Biochemist: What is the target, and where does the binder sit on it?

Structural biologist: It is the response regulator GraR from Malaciobacter molluscorum, possibly just one domain. The site is largely helical, with adjoining loops and a little strand. Every structure and binding effect here is a computed prediction, with no measurement behind it.

Biochemist: The target sequence is: MLEVNGLFLYLNQNIAEYKENTIELSKKEFQLLYSLLKSADKIVSRETLLEVLWSDVDFVDDNTLSVNMTRVRKRLEDLGISEVIETKRGQGYKIAVRW

The starting antibody Fv is: VH: QVQLVQSGAEVKKPGSSVKVSCKASGGTLSFGALSWVRQAPGQGLEWMGWILTILGNTNYAQKFQGRVIITADESSNTAYMELNSLKSEDTAVYYCAKRTYYFSEGSGKDTVGLAEIWGQGTMVTVSS VL: DIVLTQTPLSLPVSLGDQASISCRSSQSLLSSNGNNYLHWYLQKPGQSPKLLIYKASNRVSGVPDRFSGSGSGTDFTLKISRVEAEDLGVYFCSQFVSKGRMTFGAGTKLELK

A model of the two together, with the target as the first chain:
Amino acid sequence: MLEVNGLFLYLNQNIAEYKENTIELSKKEFQLLYSLLKSADKIVSRETLLEVLWSDVDFVDDNTLSVNMTRVRKRLEDLGISEVIETKRGQGYKIAVRW
Amino acid sequence: QVQLVQSGAEVKKPGSSVKVSCKASGGTLSFGALSWVRQAPGQGLEWMGWILTILGNTNYAQKFQGRVIITADESSNTAYMELNSLKSEDTAVYYCAKRTYYFSEGSGKDTVGLAEIWGQGTMVTVSS
Amino acid sequence: DIVLTQTPLSLPVSLGDQASISCRSSQSLLSSNGNNYLHWYLQKPGQSPKLLIYKASNRVSGVPDRFSGSGSGTDFTLKISRVEAEDLGVYFCSQFVSKGRMTFGAGTKLELK
């Protein structure tokens, strides 16, 4: 279990919890969110995030990372957490703890 | 600076198992893949697998699938490689290696740099 | 898995020579973000390998500028403009593109004539 400012992630269940709300994440969504929260307020490189996504598959398109990050943003909105994942062009992504 | 320090040399009999440790000092194992690579005497480098220590996800080279187990213990800042059912051809130096990505100023190209740190190697000898 | 083929396997030189080592990949290493995920290592006798060049052409901090990497897609080259004694050893190309699986070329031994 990882906790950052009241947001809880449950590794074995792919569940995120904020206040009284819970949501089930896809494996890719969970892995990306977990990686960002582990380095909250710091940039996580695109290469690191790509490694997280591709343990068993070919990477042939950066769109896979972008699509799944958009899904992560949507999942956070479902929990009441908006506009906290920042795209850092040429570097990667950052989650800013402001919830 | 981060260093990777591996456990000492081992002599093993065929059919046994070996577990080599790789401890990070001066930094953490939390980010970037940690790989295990071996080199038989007089031979090239052979990648065995990696672990993403932040999630515990592993990926193994097909040759070692079913015989290798790579783990990490975040609390001790140590990764492990266990190789089972040892054969004489498993005699090699076993290395751990860790990637670190860092940011550098760039003028319109990729601003992410790569650094890589290797352990000193662990000689494993398999003989009857 | 991606196969990396290095040529030559042995490269005898005199100090001060220019050296050139080739690496060919069985599949393109060019990603959609424009990076070529091909890396070069040097292993000196009795030492662990050390990364010299990442993403085809970027020198790791502290690597002398006499080392340069070039190429794209499937064909890559490492050049040493003026070989010094400390440059002797075995050079490996490697890849770690999108598949999450690292592979190495067989190596090129740079040695004195």
């Amino acid at each position: 279990m990882l906790e950052v400012n009241g947001l809880f992630l449950y590794l074995n269940q792919n569940i995120a919890e904020y206040k009284e709300n819970t949501i089930e994440l896809s494996k890719k969504e969970f892995q990306l969110l977990y990686s960002l929260l582990k380095s909250a307020d710091k940039i996580v490189s695109r290469e690191t995030l790509l490694e997280v996504l591709w343990s068993d598959v070919d990477f042939v398109d950066d769109n896979t990372l972008s699509v799944n990050m958009t899904r992560v943003r949507k999942r956070l909105e479902d929990l009441g957490i908006s506009e906290v994942i920042e795209t850092k062009r040429g570097q990667g992504y950052k989650i800013a703890v402001r919830w | 600076q981060v260093q990777l320090v591996q456990s000492g040399a081992e002599v093993k009999k065929p059919g046994s198992s070996v577990k080599v440790s790789c401890k990070a000092s001066g930094g953490t194992l939390s980010f970037g893949a940690l790989s295990w690579v071996r080199q038989a005497p007089g031979q090239g480098l052979e990648w065995m697998g990696w672990i993403l220590t932040i999630l515990g996800n592993t990926n193994y080279a097909q040759k070692f699938q079913g015989r290798v187990i790579i783990t990490a213990d975040e609390s001790s800042n140590t990764a492990y490689m266990e190789l089972n059912s040892l054969k004489s051809e498993d005699t090699a130096v076993y290395y751990c290696a860790k990637r670190t990505y860092y940011f550098s100023e760039g003028s319109g190209k990729d601003t992410v740099g790569l650094a890589e740190i290797w352990g000193q190697g662990t000689m494993v000898t398999v003989s009857s | 898995d991606i196969v990396l083929t290095q040529t030559p396997l042995s490269l005898p030189v005199s100090l001060g020579d220019q050296a050139s080592i080739s690496c060919r990949s069985s599949q393109s290493l060019l990603s959609s973000n424009g990076n070529n995920y091909l890396h070069w290592y040097l292993q000196k006798p009795g030492q662990s390998p050390k990364l010299l060049i990442y993403k085809a052409s970027n020198r790791v901090s502290g690597v002398p500028d006499r080392f340069s990497g070039s190429g794209s897609g499937t064909d890559f080259t490492l050049k040493i403009s003026r070989v010094e004694a400390e440059d002797l050893g075995v050079y490996f190309c490697s890849q770690f593109v999108s598949k999450g699986r690292m592979t190495f070329g067989a190596g090129t031994k740079l040695e004195l004539k």

I number residues sequentially along each chain. The first step is light-chain Lys99→Pro, in CDR-L3, where the lysine packs against target Asp58 and forms a salt bridge with it. Is the predicted effect on affinity positive, negative or null?

Structural biologist: Negative, most likely. The variant has no reliable pose. Proline cannot pair with the carboxylate and constrains the backbone, either of which could matter. The starting design remains the current lead.

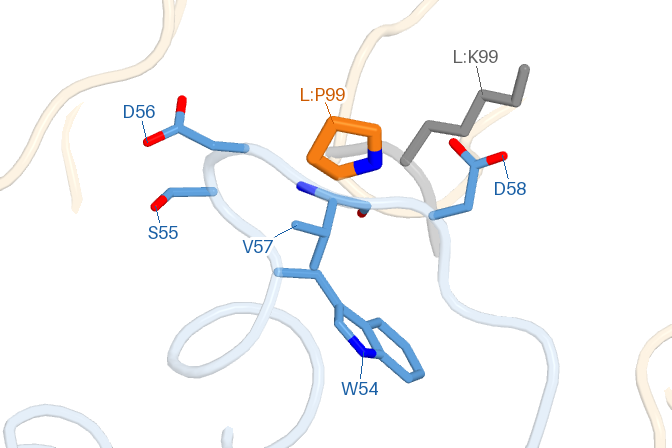
Light-chain Lys99→Pro near target Trp54 and Asp58, with the old side chain gray, the new one orange and target residues blue. Dashes in these pictures mark polar contacts in a single prediction; only those that persist from model to model count as bonds in the text.

Biochemist: Heavy-chain Phe103, in CDR-H3, rests on target Ile43, Ser45 and Gln91. Is Phe103→Ile predicted to bind more strongly?

Structural biologist: No, about as well, so it is not kept. Isoleucine reaches the same residues, suggesting that this patch needs no aromatic ring. Elsewhere, heavy-chain Asn57 gains a hydrogen bond to target Ser55.

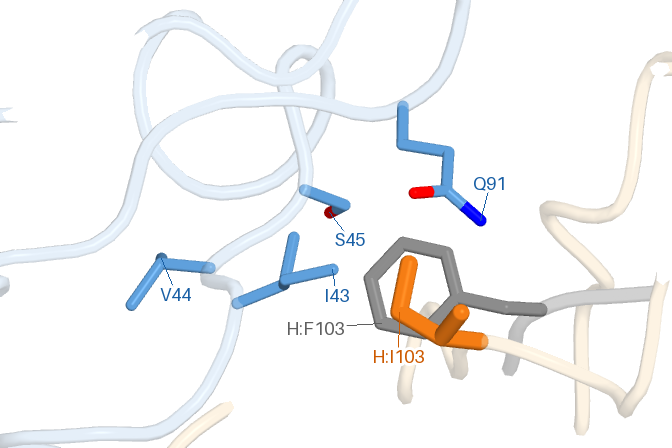
Heavy-chain Phe103→Ile beside target Ile43, Ser45 and Gln91.

Biochemist: Light-chain Tyr37, in CDR-L1, lies against target Glu47 and hydrogen-bonds to it. Should Tyr37→Ile bind more strongly or more weakly than the current lead?

Structural biologist: More weakly, by prediction, with no dependable placement. Isoleucine is shorter and lacks the hydroxyl, so it probably leaves that carboxylate short of a partner.

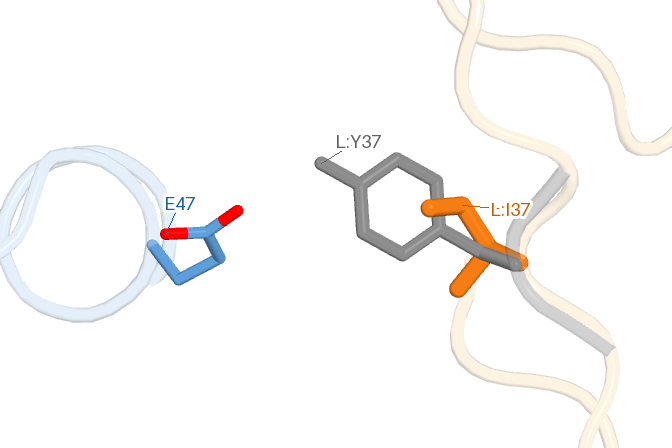
Light-chain Tyr37→Ile with target Glu47.

Biochemist: Heavy-chain Asp110, in CDR-H3, sits near the like charge of target Glu47. Is Asp110→Tyr a predicted upgrade?

Structural biologist: No, a downgrade, and its pose is uncertain. Removing a repulsion should help in principle, so the old contact doesn't explain this. Perhaps the ring is too bulky, or aspartate supports the loop's shape.

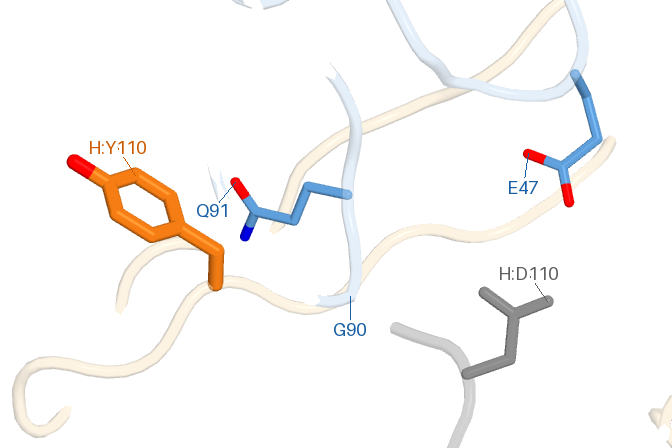
Heavy-chain Asp110→Tyr near target Glu47, Gly90 and Gln91.

Biochemist: In the same loop, heavy-chain Val112 packs against target Ser45 and Gln91. Would Val112→Ile be expected to disrupt binding?

Structural biologist: Yes, severely, and no credible pose emerges. Isoleucine adds only one carbon, so I infer a tight fit with little spare room.

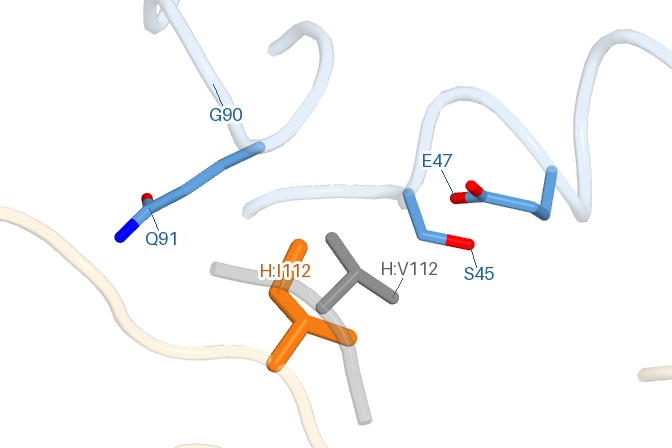
Heavy-chain Val112→Ile beside target Ser45 and Gln91.

Biochemist: Now heavy-chain Arg99→Tyr + Thr111→Leu, both in CDR-H3. The arginine forms a salt bridge with target Glu51, and the threonine hydrogen-bonds to the backbone of target Gly90. How does the pair rate for predicted affinity?

Structural biologist: Negative, most likely. The complex cannot be modelled with confidence. Tyrosine lacks the charge and leucine the hydroxyl, but I cannot divide the blame between them.

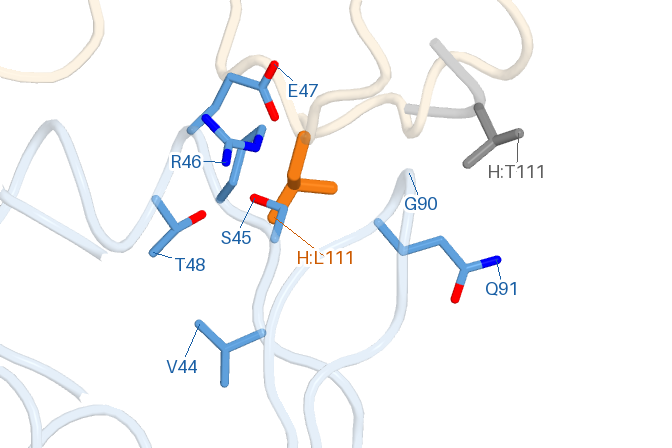
Heavy-chain Thr111→Leu near target Ser45, Gly90 and Gln91.

Biochemist: Back at light-chain Lys99, the partner of target Asp58, is Lys99→Phe a stronger binder in the model?

Structural biologist: No, a weaker one, without a trustworthy pose. Phenylalanine and proline differ greatly in shape but both remove the positive charge, making that the likelier shared cause.

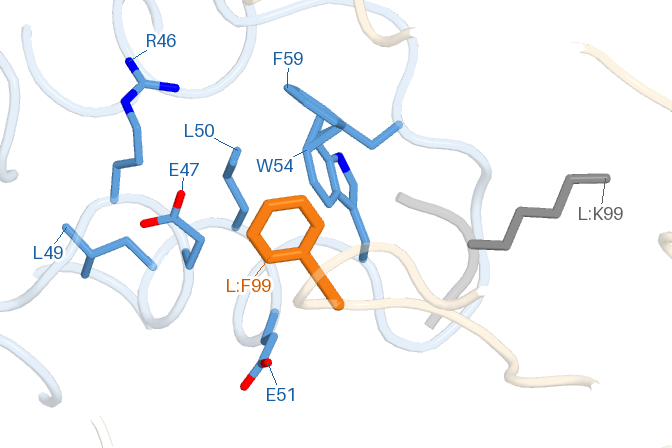
Light-chain Lys99→Phe near target Leu50, Trp54 and Phe59.

Biochemist: Light-chain Asn33, in CDR-L1, touches target Asp62 and makes a backbone hydrogen bond to it. Is Asn33→Asp predicted to be stronger or weaker than the current lead?

Structural biologist: Far weaker, with no convincing pose. The shape hardly changes, but a negative charge would now face Asp62, so repulsion is plausible.

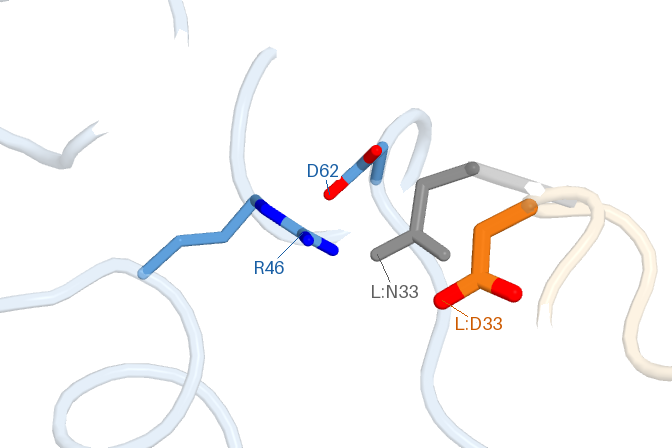
Light-chain Asn33→Asp with target Arg46 and Asp62.

Biochemist: In CDR-H2, heavy-chain Ile54 contacts target Tyr34 and Lys38, while heavy-chain Leu55 contacts target Gln31, Tyr34 and Val52. Is Ile54→Pro + Leu55→Gly an expected upgrade?

Structural biologist: No, a large downgrade, and the placement is unreliable. Together they strip away hydrophobic surface and may reshape the loop, though their separate effects are unknown.

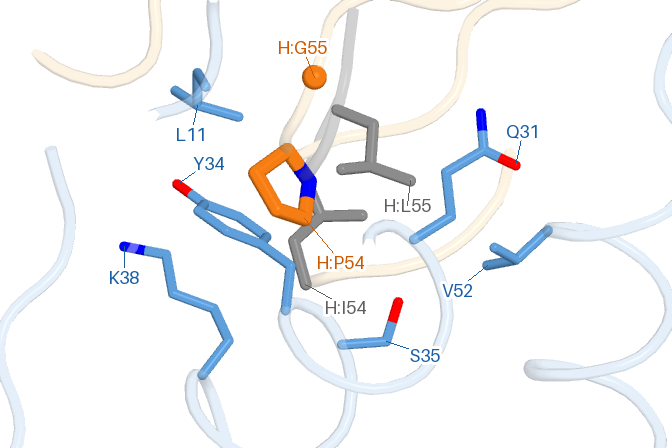
Heavy-chain Ile54→Pro + Leu55→Gly near target Gln31, Tyr34, Lys38 and Val52.

Biochemist: Take heavy-chain Ile54→Val alone, at that same contact with target Tyr34 and Lys38. Would it disrupt predicted binding?

Structural biologist: No, it enhances it, and this becomes the current lead. Valine keeps the Lys38 contact and loses Tyr34, which doesn't account for a gain. A smaller branched side chain may simply let the loop settle better.

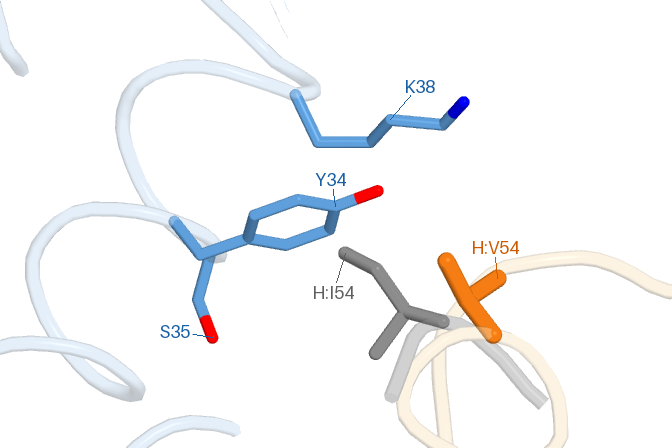
Heavy-chain Ile54→Val beside target Tyr34, Ser35 and Lys38.

Biochemist: Light-chain Ser98, in CDR-L3, only grazes target Trp54, Phe59 and Val60. How would you rate Ser98→Asp for predicted affinity?

Structural biologist: Null, most likely, so serine stays. Aspartate makes no lasting target contact, and heavy-chain Val54 loses touch with target Lys38. Position 98 seems too peripheral for the charge to matter much.

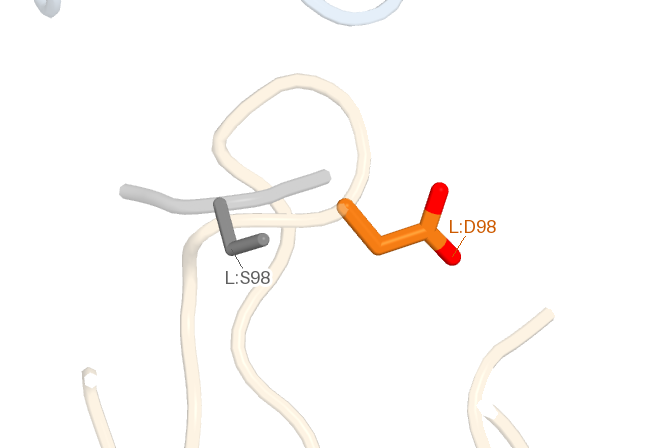
Light-chain Ser98→Asp, with no target residue close enough to draw.

Biochemist: In the current lead, light-chain Ser32 in CDR-L1 just brushes target Asp61, Asp62 and Asn63. Light-chain Gly100 in CDR-L3 is similarly marginal against target Trp54 and Asp58. Is Ser32→Thr + Gly100→Glu predicted to bind more strongly?

Structural biologist: No, far more weakly, and no pose is dependable. Glutamate could repel Asp58 or strain a turn that needs glycine, while threonine could crowd its neighbours. Neither substitution is tested alone.

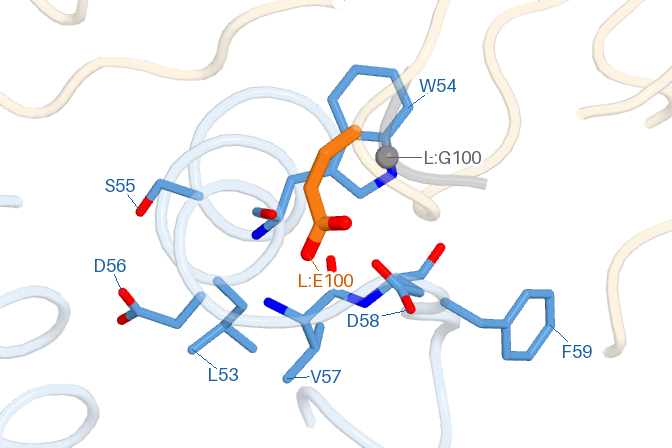
Light-chain Gly100→Glu near target Trp54, Asp56 and Asp58.

Biochemist: Heavy-chain Leu55 lies on target Gln31, Tyr34 and Val52. Is Leu55→Phe expected to be stronger or weaker than the current lead?

Structural biologist: Stronger, so it is carried forward with Val54. The ring keeps Gln31 and Tyr34 and trades Val52 for target Leu11, probably covering this partly hydrophobic patch better.

Other contacts shift too. Heavy-chain Phe31 gains target Tyr34, and heavy-chain Trp50 moves from target Ser55 to Glu51. Heavy-chain Val54 loses target Lys38, and heavy-chain Thr111 loses its hydrogen bond to target Gly90.

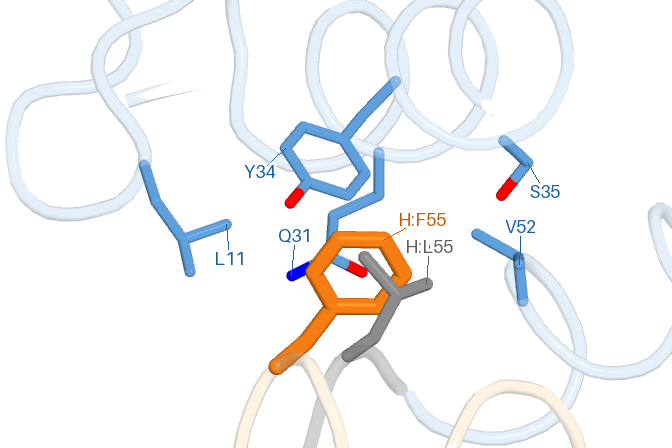
Heavy-chain Leu55→Phe among target Leu11, Gln31, Tyr34 and Val52.

Biochemist: Next is heavy-chain Leu52→Phe + Phe103→Val. The leucine, in CDR-H2, touches target Glu51, Val52 and Ser55, and the phenylalanine now touches target Ile43 and Gln91. Is the pair a predicted upgrade?

Structural biologist: Yes, and both join the current lead. Phe52 keeps Glu51 and Val52 but not Ser55, while Val103 retains Ile43 and Gln91. Heavy-chain Asn57 gains a hydrogen bond to target Lys27. A broader side chain in one loop and a smaller one in the other may seat the antibody better, but neither can claim the credit alone.

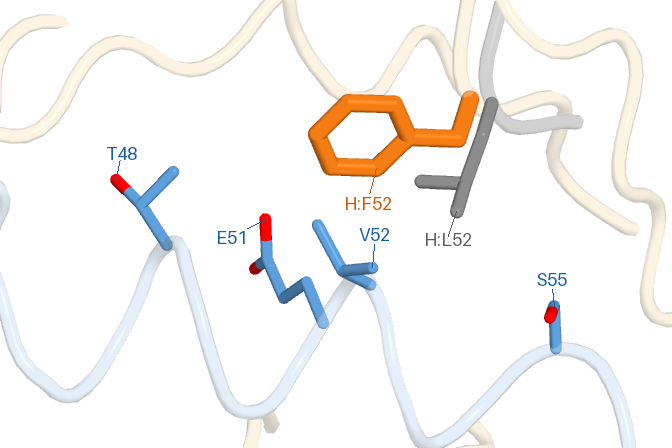
Heavy-chain Leu52→Phe near target Glu51, Val52 and Ser55.

Biochemist: Light-chain Asn33 now leans on target Arg46. Would Asn33→Ser disrupt binding in the model?

Structural biologist: No, predicted binding looks undisturbed, and asparagine stays. Serine packs against target Asp62, with backbone and side-chain hydrogen bonds, while heavy-chain Asp110 loses target Gln91. These changes may cancel out. Given the aspartate result, this position seems to prefer a neutral polar residue.

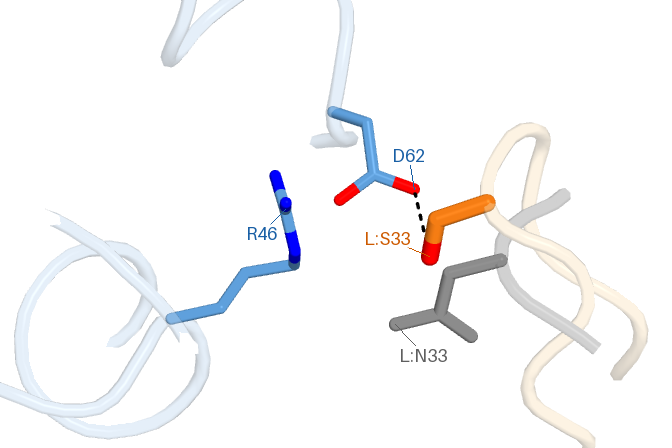
Light-chain Asn33→Ser with target Arg46 and Asp62.

Biochemist: Light-chain Ser98 still only skims target Trp54, Phe59 and Val60. Is Ser98→His positive, negative or null for predicted affinity?

Structural biologist: Null, most likely, and it is not adopted. Histidine merely grazes Phe59 and Val60, although light-chain Asn33 regains a backbone hydrogen bond to target Asp62. As with aspartate, the side chain seems to contribute little.

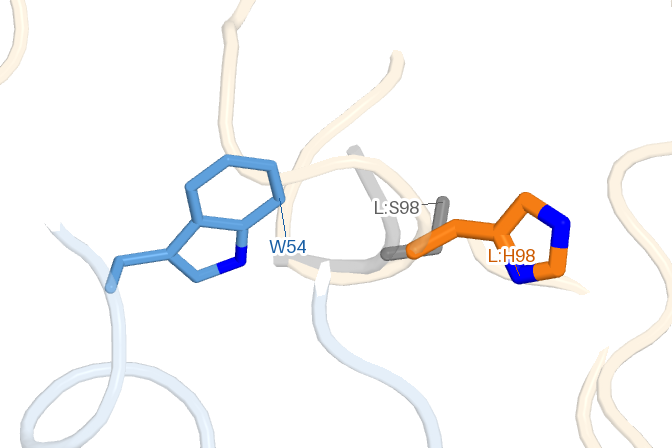
Light-chain Ser98→His near target Trp54.

Biochemist: In the current lead, heavy-chain Asp110 packs against target Gln91. Is Asp110→Tyr predicted to bind more strongly in this background?

Structural biologist: No, far more weakly, again without a reliable pose. Tyrosine loses in both backgrounds, consistent with limited room or a structural role for aspartate.

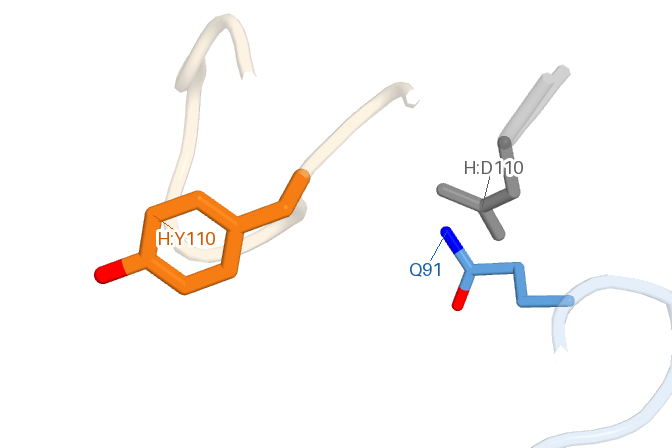
Heavy-chain Asp110→Tyr beside target Gln91.

Biochemist: Which design comes out best overall?

Structural biologist: The one carrying heavy-chain Leu52→Phe + Ile54→Val + Leu55→Phe + Phe103→Val, with the light chain unchanged. It is predicted to bind far better than the start, though its modelled interface is only moderately confident.

Its sequence is: VH: QVQLVQSGAEVKKPGSSVKVSCKASGGTLSFGALSWVRQAPGQGLEWMGWIFTVFGNTNYAQKFQGRVIITADESSNTAYMELNSLKSEDTAVYYCAKRTYYVSEGSGKDTVGLAEIWGQGTMVTVSS VL: DIVLTQTPLSLPVSLGDQASISCRSSQSLLSSNGNNYLHWYLQKPGQSPKLLIYKASNRVSGVPDRFSGSGSGTDFTLKISRVEAEDLGVYFCSQFVSKGRMTFGAGTKLELK

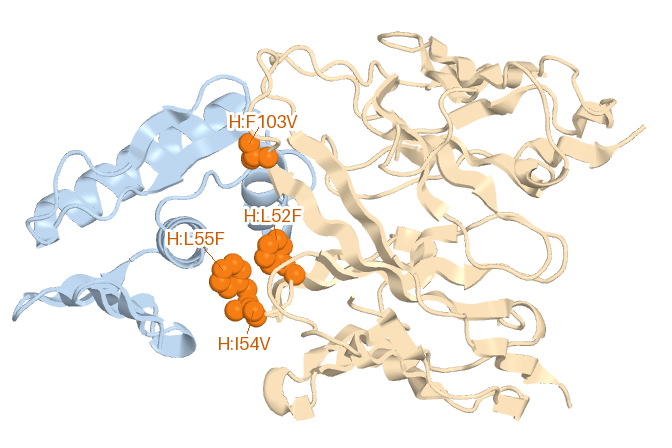
The whole final complex, with the target pale blue, the binder pale orange and side chains that differ from the start as orange spheres.

Biochemist: So what does this target want from a binder?

Structural biologist: The predictions favor hydrophobic packing from CDR-H2, with aromatic heavy-chain Phe52 and Phe55 and compact Val54 together covering target Leu11, Gln31, Tyr34, Glu51 and Val52. Heavy-chain Phe31 and Trp50 extend that surface. Around target Ile43, Ser45 and Gln91, modest hydrophobic side chains suffice: heavy-chain position 103 is accommodating, while 112 favors valine over isoleucine.

They also favor positive charges and hydrogen-bond donors facing the target's acids. Target Glu51 pairs with heavy-chain Arg99 and Tyr101, Glu47 with light-chain Tyr37 and Lys55, and Asp62 with light-chain Ser32. Light-chain Lys99 looks worth keeping, although in the final model it rests on target Phe59 while light-chain Arg101 pairs with target Asp58.

They disfavor negative charge at light-chain 33, tyrosine at heavy-chain 110, and uncharged or nonpolar replacements for light-chain Lys99 and Tyr37, respectively. Paired substitutions add more tentative warnings against stripping the CDR-H2 side chains or placing an acid near target Asp58.